Client: This site on a nuclear transport factor 2 family protein from Thermoleophilia mixes greasy helical side chains with glutamines and charged loops. How can a nanobody cover the nonpolar parts while satisfying the polar ones?

The target sequence is: MAGKSDVLRERYQQFSQGDLEGALSNWSDDFTWEGGDSEDMPGGGTHEGKDKAVQVLQQAVGAWDEFKLFADEFFEDGDTVVVLGHTEVKKGDQTAKLPVVHVWRFRGDEEVCRLQILTDTLQGARILGRA

The starting nanobody is: EVQLVESGGGLVQPGGSLRLSCTTSTSLFAFKIVGWYRQAPGKQRELVASIDSLGKTDYADSMKGRFTISRDNARNTVFLEMNNLTTEDTAVYYCNAIKVDYDDDDIDYWGQGTQVTVSS

The two are predicted to dock like this:
Amino acid sequence: MAGKSDVLRERYQQFSQGDLEGALSNWSDDFTWEGGDSEDMPGGGTHEGKDKAVQVLQQAVGAWDEFKLFADEFFEDGDTVVVLGHTEVKKGDQTAKLPVVHVWRFRGDEEVCRLQILTDTLQGARILGRA
Amino acid sequence: EVQLVESGGGLVQPGGSLRLSCTTSTSLFAFKIVGWYRQAPGKQRELVASIDSLGKTDYADSMKGRFTISRDNARNTVFLEMNNLTTEDTAVYYCNAIKVDYDDDDIDYWGQGTQVTVSS
């Protein structure tokens, strides 16, 4: 049972409420974003630095008319927390529930320095007209 | 497509107040910055106030604490509260939003504008 998972639960709740400042408050300046999709796709590719990662997050959310993220299960080991969840997305008439895995790396008990994202890239690409 | 709809303009007496609203057709989360510009007849469009995705605000010097920009993410709306209005504030006020786009450079969106008229 873990304090790191509780930190992340609060950040996911802040994200769901639209509190971007709160949700990102514990990201390190050198934060690394590792998207699960190609760099041609919104949210894809590997990006270094908090400012760039925020832009990539905004691209990922902004690709959809509606975007909701659900963090369902948390698994913590050392400095790593793995989160199993899903997104509910909408673009025009189309909706989908996309599975997602977030792998967070902590620096100490509060700060996160890396997010790796694994998701169903084919469903998303088809809905966004890229596959 | 992204659309910005302004409302709240109108006729007001000097010293009065108005609140402008800009409602976006998509989540405010998608925009790196949303702001208000104004254009009086015969003048260039000028920045009034802006707010970024982390809540940092910026104001033109001439607004000197009379105007307040804020955002309501749940309603996809950015507000401009205008107090102690003078005839110099008469203008069409435009909402502007800058969307981060992966395929292209950042994209500017503009509303159609809402008229604010300050007269006795």
């Amino acid at each position: 049972m873990a304090g790191k998972s509780d930190v992340l639960r609060e950040r996911y709740q802040q994200f769901s409420q639209g509190d971007l400042e709160g949700a990102l408050s514990n990201w390190s300046d050198d934060f690394t974003w590792e998207g699960g999709d190609s760099e041609d796709m919104p949210g894809g590719g590997t990006h270094e630095g908090k400012d760039k990662a925020v832009q990539v997050l905004q691209q990922a959310v902004g690709a959809w008319d509606e975007f909701k993220l659900f963090a369902d299960e948390f698994f913590e080991d050392g400095d790593t927390v793995v989160v199993l969840g899903h997104t509910e997305v909408k673009k025009g008439d189309q909706t989908a529930k996309l599975p997602v895995v977030h792998v967070w790396r902590f620096r100490g008990d509060e700060e996160v320095c890396r997010l790796q994202i694994l998701t169903d890239t084919l469903q998303g690409a088809r809905i966004l007209g890229r596959a | 497509e992204v659309q910005l709809v302004e409302s709240g303009g109108g006729l007001v007496q000097p010293g009065g107040s108005l609140r402008l609203s800009c409602t976006t057709s998509t989540s405010l989360f998608a925009f790196k910055i949303v702001g208000w510009y104004r254009q009086a007849p015969g003048k260039q469009r000028e920045l009034v106030a802006s707010i970024d995705s982390l809540g940092k605000t910026d104001y033109a010097d001439s607004m000197k604490g009379r105007f307040t920009i804020s955002r309501d993410n749940a309603r996809n709306t950015v507000f401009l509260e205008m107090n102690n209005l003078t005839t110099e504030d008469t203008a069409v006020y435009y909402c502007n939003a800058i969307k981060v786009d992966y395929d292209d450079d950042d994209i500017d969106y503009w509303g159609q504008g809402t008229q604010v008229t300050v007269s006795s």

Consultant: Every structure and binding change here is a computer model's estimate, not a measurement. Numbering is sequential along each chain, and each variant is built on and compared with the incumbent, the best design so far.

Client: What about F29R in CDR1 with K99N, Y102F and D103I in CDR3?

Consultant: It ranks far worse. Binder Phe29 originally packs against target Phe15, Leu20 and Val61, while binder Asp103 pairs with target Arg130. Losing that chemistry may hurt, but no reliable pose emerges to check.

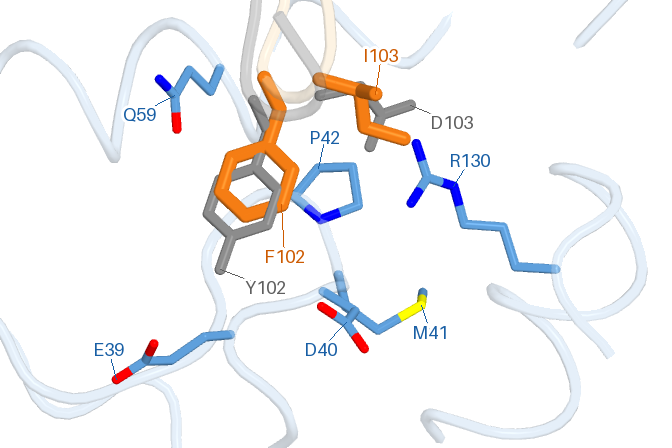
Y102F and D103I near target Pro42 and Arg130, with old side chains gray, new ones orange and target residues blue. The close-ups each come from a single predicted structure, whose polar contacts are dashed; the discussion ignores those that don't recur across predictions.

Client: And F29Y and F31D in CDR1, plus S53T and L54F in CDR2?

Consultant: This underperforms in silico. Its placement is uncertain, so I can only suspect that added polarity and bulk disturb the binder's contacts around target Leu20 and Gln58.

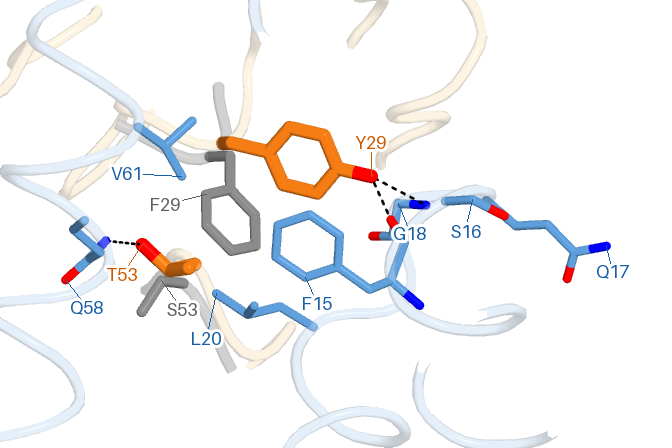
F29Y and S53T near target Phe15, Leu20 and Gln58.

Client: V100L alone, in CDR3?

Consultant: Predicted binding is essentially unchanged. Valine touches target Gln55 and Gln59; the longer leucine also reaches Gln58, without evident benefit. The starting design stays.

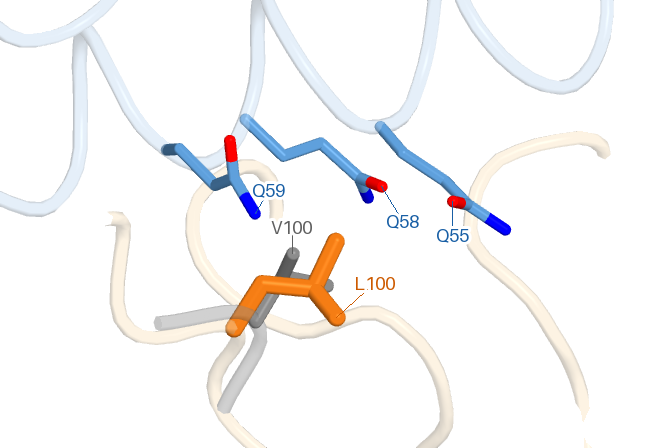
V100L beside target Gln55, Gln58 and Gln59.

Client: F31I, L54R and Y102S, one in each CDR?

Consultant: That is inferior by the score. Charge replaces the leucine resting on target Leu20, and two aromatic rings disappear, but without a dependable pose the cause stays open.

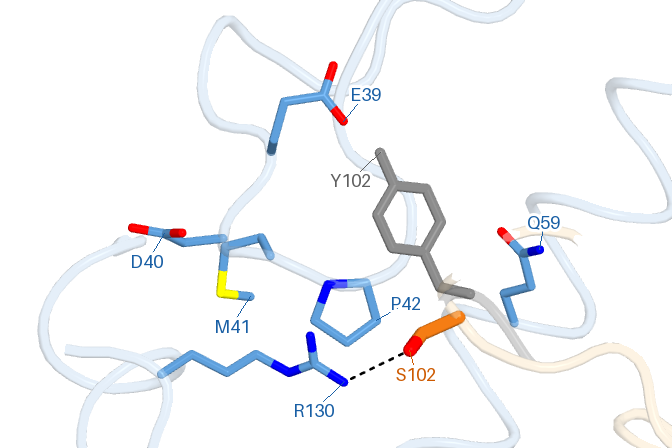
Y102S near target Asp40, Met41 and Pro42.

Client: I33P, S53V and D101T, again one per CDR?

Consultant: It ranks far better and becomes the incumbent. Binder Ser53's hydrogen bond to target Gln58 gives way to valine packing on Leu20 and Gln58. The proline grazes target Gln58, and the threonine's backbone hydrogen-bonds to target Gln59. The pose shifts, with binder Phe31 taking over target Phe15 from binder Phe29. Better nonpolar coverage may help, though no mutation is isolated.

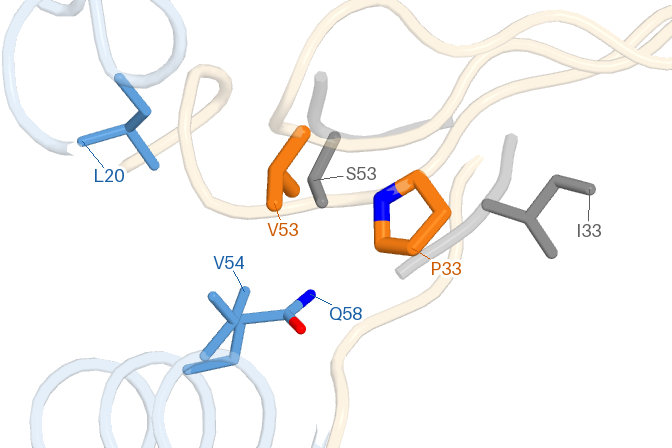
S53V and I33P near target Leu20, Val54 and Gln58.

Client: F29M and K32M in CDR1, with V100L and T101R?

Consultant: Predicted binding is improved, so all four carry forward. Neither methionine holds a target contact. The leucine extends valine's packing from target Gln58 to Gln59, while the arginine loses threonine's backbone bond. Binder Lys99 and Tyr102 gain hydrogen bonds to target Trp64 and Arg130, respectively, so the benefit may be partly indirect.

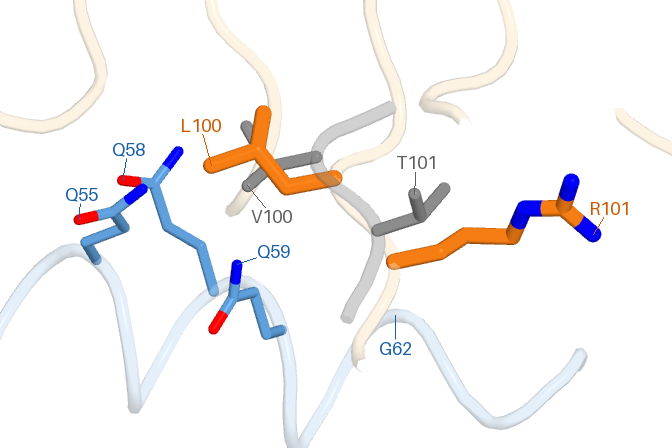
V100L and T101R near target Gln58, Gln59 and Gly62.

Client: A30R, in CDR1?

Consultant: It is predicted to be damaging. Arginine keeps alanine's contact with target Gly18 and adds a hydrogen bond to target Ser16's backbone. However, both recently gained bonds vanish, and binder Val53 leaves target Leu20. The bulk probably unsettles the wider fit.

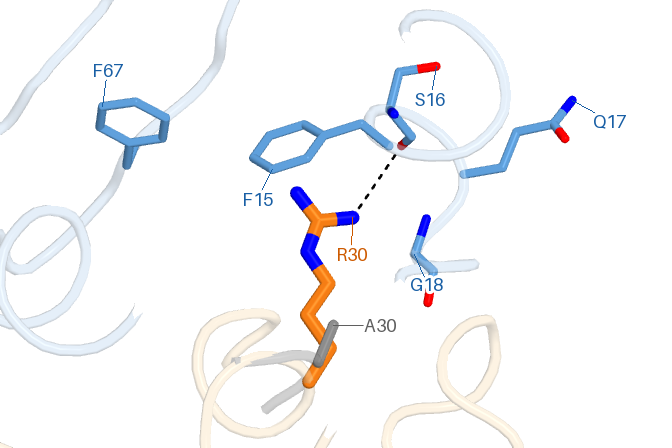
A30R beside target Ser16 and Gly18.

Client: T26N and L28F in CDR1, with L54A and G55Y in CDR2?

Consultant: This variant is far inferior by the score. The phenylalanine spreads beyond target Asp65 onto Val61, Trp64 and Glu66, and the tyrosine lies against target Glu21. Yet alanine gives up leucine's packing on target Leu20 and Leu24, a loss that may outweigh those additions.

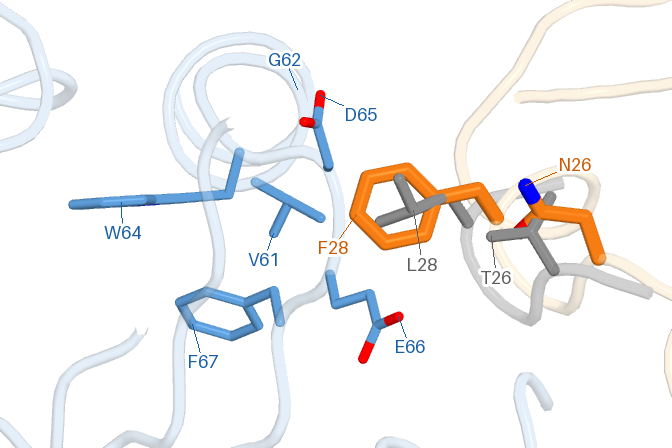
L28F and T26N near target Val61, Trp64 and Asp65.

Client: V34M, in CDR1?

Consultant: It outperforms the incumbent in silico and replaces it. Neither side chain makes steady contact with the target. Binder Leu28 moves from target Asp65 to Val61, binder Leu100 gains target Gln55, and binder Lys99 loses contacts. I infer an indirect effect on how the loops sit.

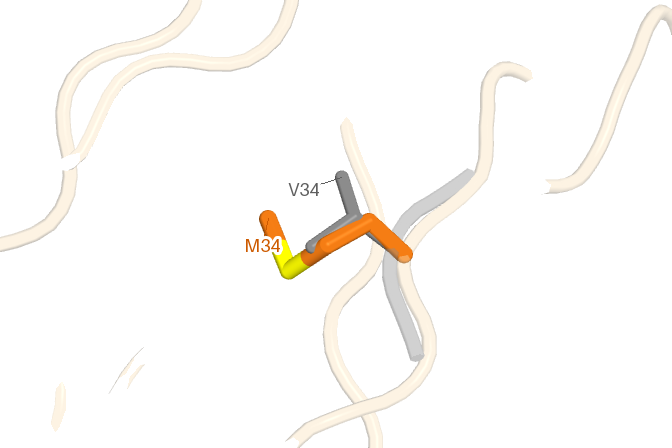
V34M, with no target residue close enough to draw.

Client: L54H, in CDR2?

Consultant: Predicted binding is greatly reduced. Histidine keeps target Leu24 but trades Leu20 for target Val54. A polar ring probably suits this greasy patch less well than leucine does.

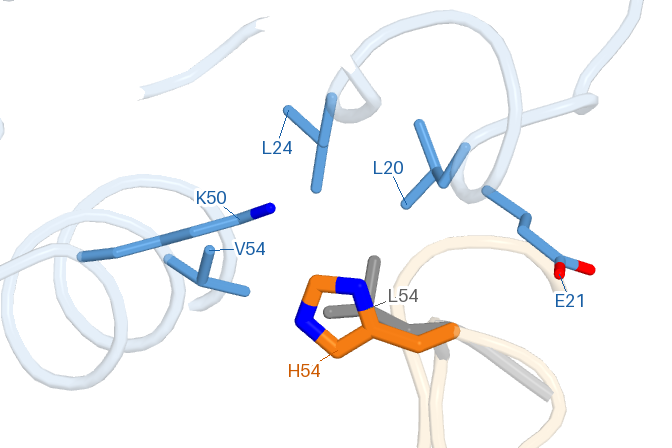
L54H among target Leu20, Leu24 and Val54.

Client: S27G, V53P and Y102I, across the three CDRs?

Consultant: Together they rank far worse. Glycine loses a glancing contact with target Asp65, proline loses valine's packing on target Leu20, and isoleucine lacks tyrosine's hydrogen bond to target Glu39's backbone. Any of these could contribute.

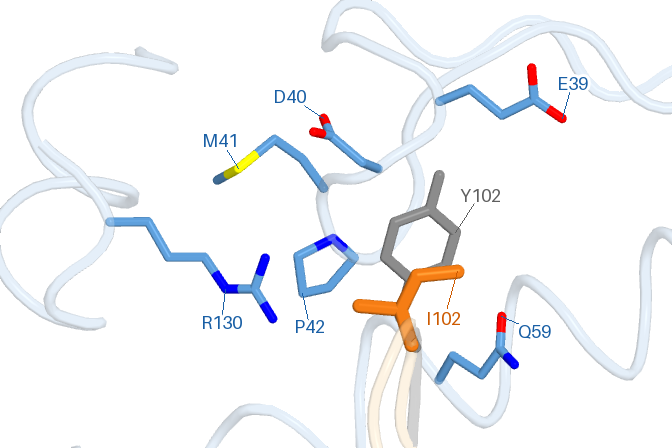
Y102I near target Glu39, Asp40 and Pro42.

Client: P33S, Y102S and D103G?

Consultant: They are predicted to be tolerated, ranking about level, so the incumbent stays. Binder position 33 still only grazes target Gln58. Binder Ser102 loses the bond to target Glu39 but touches Pro42 and Gln59, and glycine drops a marginal contact with target Arg130. The replaced side chains appear dispensable here.

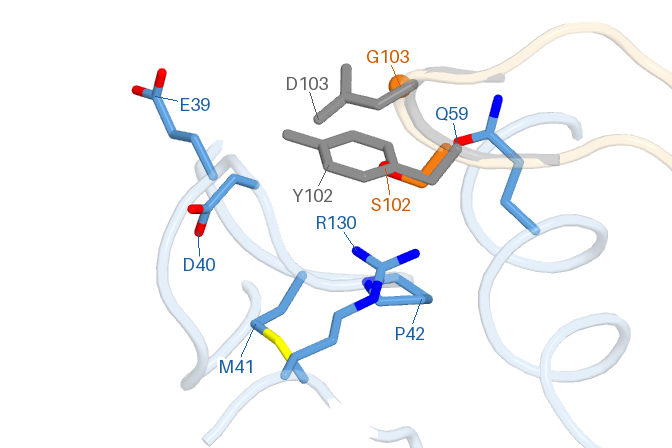
Y102S and D103G near target Pro42, Gln59 and Arg130.

Client: Y102D by itself?

Consultant: Predicted binding is about the same, and the tyrosine stays. Aspartate keeps target Pro42 and exchanges the Glu39 contacts for a salt bridge to target Arg130. The cost of stripping water from charges may cancel the gain.

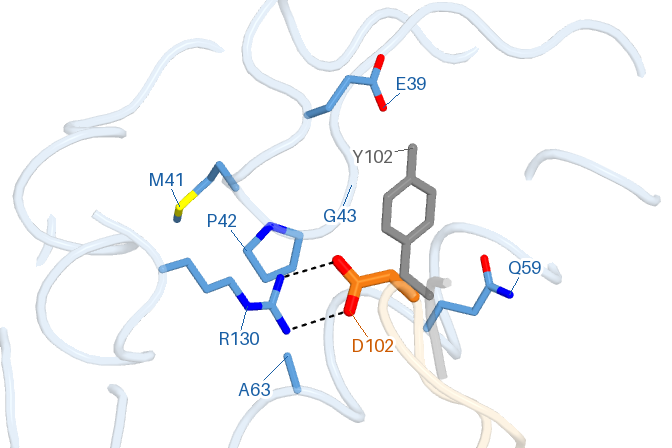
Y102D near target Glu39, Pro42 and Arg130.

Client: And L54F by itself?

Consultant: It ranks worse. The ring retains target Leu20 and Leu24 and adds target Glu21 and Val54, so the contacts alone don't explain it. Leucine's shape may simply fit better.

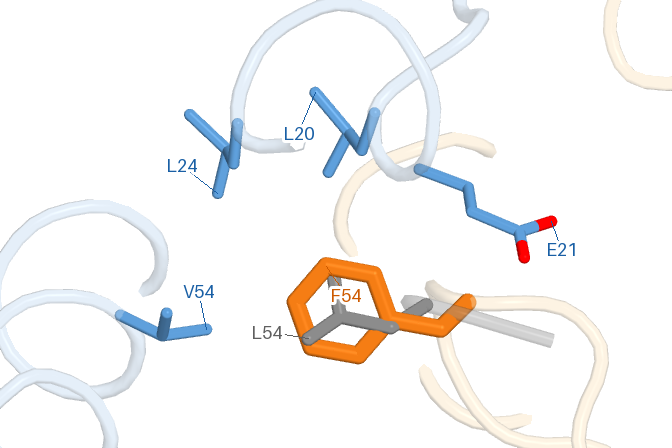
L54F beside target Leu20, Glu21, Leu24 and Val54.

Client: P33I with R101D, Y102D and I107P in CDR3?

Consultant: This set underperforms in silico. Both aspartates form salt bridges with target Arg130, the bond to target Glu39 goes, and binder positions 33 and 107 remain marginal or out of contact. Since Y102D alone is neutral, the other mutations or their combination probably bear the cost.

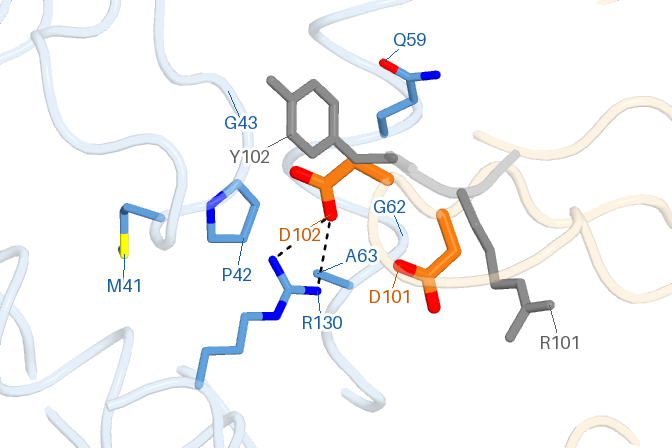
Y102D and R101D near target Pro42, Gln59 and Arg130.

Client: F31I and L100V, with R101D and Y102D?

Consultant: Predicted binding is reduced. Binder Phe31 covers target Phe15, Leu20, Leu57 and Val61; isoleucine keeps the backbone bond to target Gln58 but misses Phe15 and Leu57. The valine also loses target Gln55. Thinner packing is a plausible cause, although the paired aspartates could contribute.

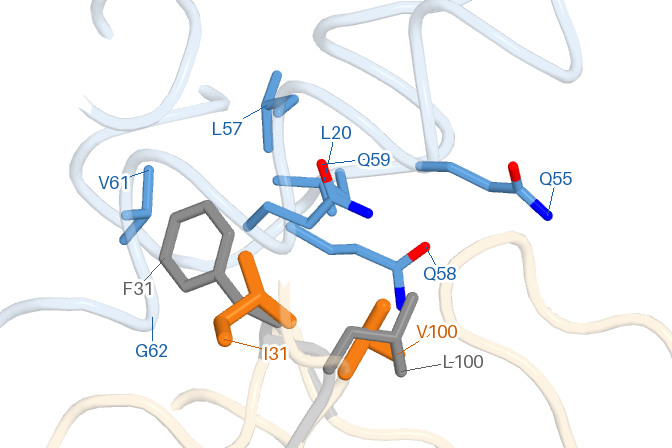
F31I and L100V near target Leu20, Leu57, Gln58 and Val61.

Client: Which design is best overall?

Consultant: The one carrying F29M, K32M, I33P, V34M, S53V, V100L and D101R. It ranks far better than the start, with a confidently predicted interface.

Its sequence is: EVQLVESGGGLVQPGGSLRLSCTTSTSLMAFMPMGWYRQAPGKQRELVASIDVLGKTDYADSMKGRFTISRDNARNTVFLEMNNLTTEDTAVYYCNAIKLRYDDDDIDYWGQGTQVTVSS

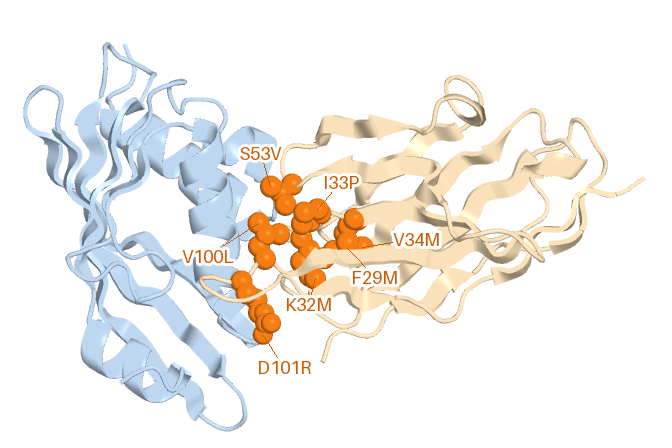
The final complex, with the target pale blue, the binder pale orange and side chains that differ from the start as orange spheres.

Client: So what does this target want from a binder?

Consultant: The predictions favor a nonpolar cluster around target Leu20: on the binder, an aromatic Phe31, a compact Val53 and an aliphatic Leu54, the last best supported by single mutations. Around it, binder Leu28 meets target Val61, binder Leu100 lies along target Gln55 and Gln58, and the binder's small Ala30 and framework Asn73 sit against target Gly18, the asparagine hydrogen-bonding to its backbone. Methionine is favored at binder position 34, apparently as indirect support, while position 102 accepts tyrosine or smaller polar residues.

They argue against rings at binder position 54, arginine at 30, and giving up packing on target Leu20. Added salt bridges to target Arg130 bring no predicted advantage in these variants.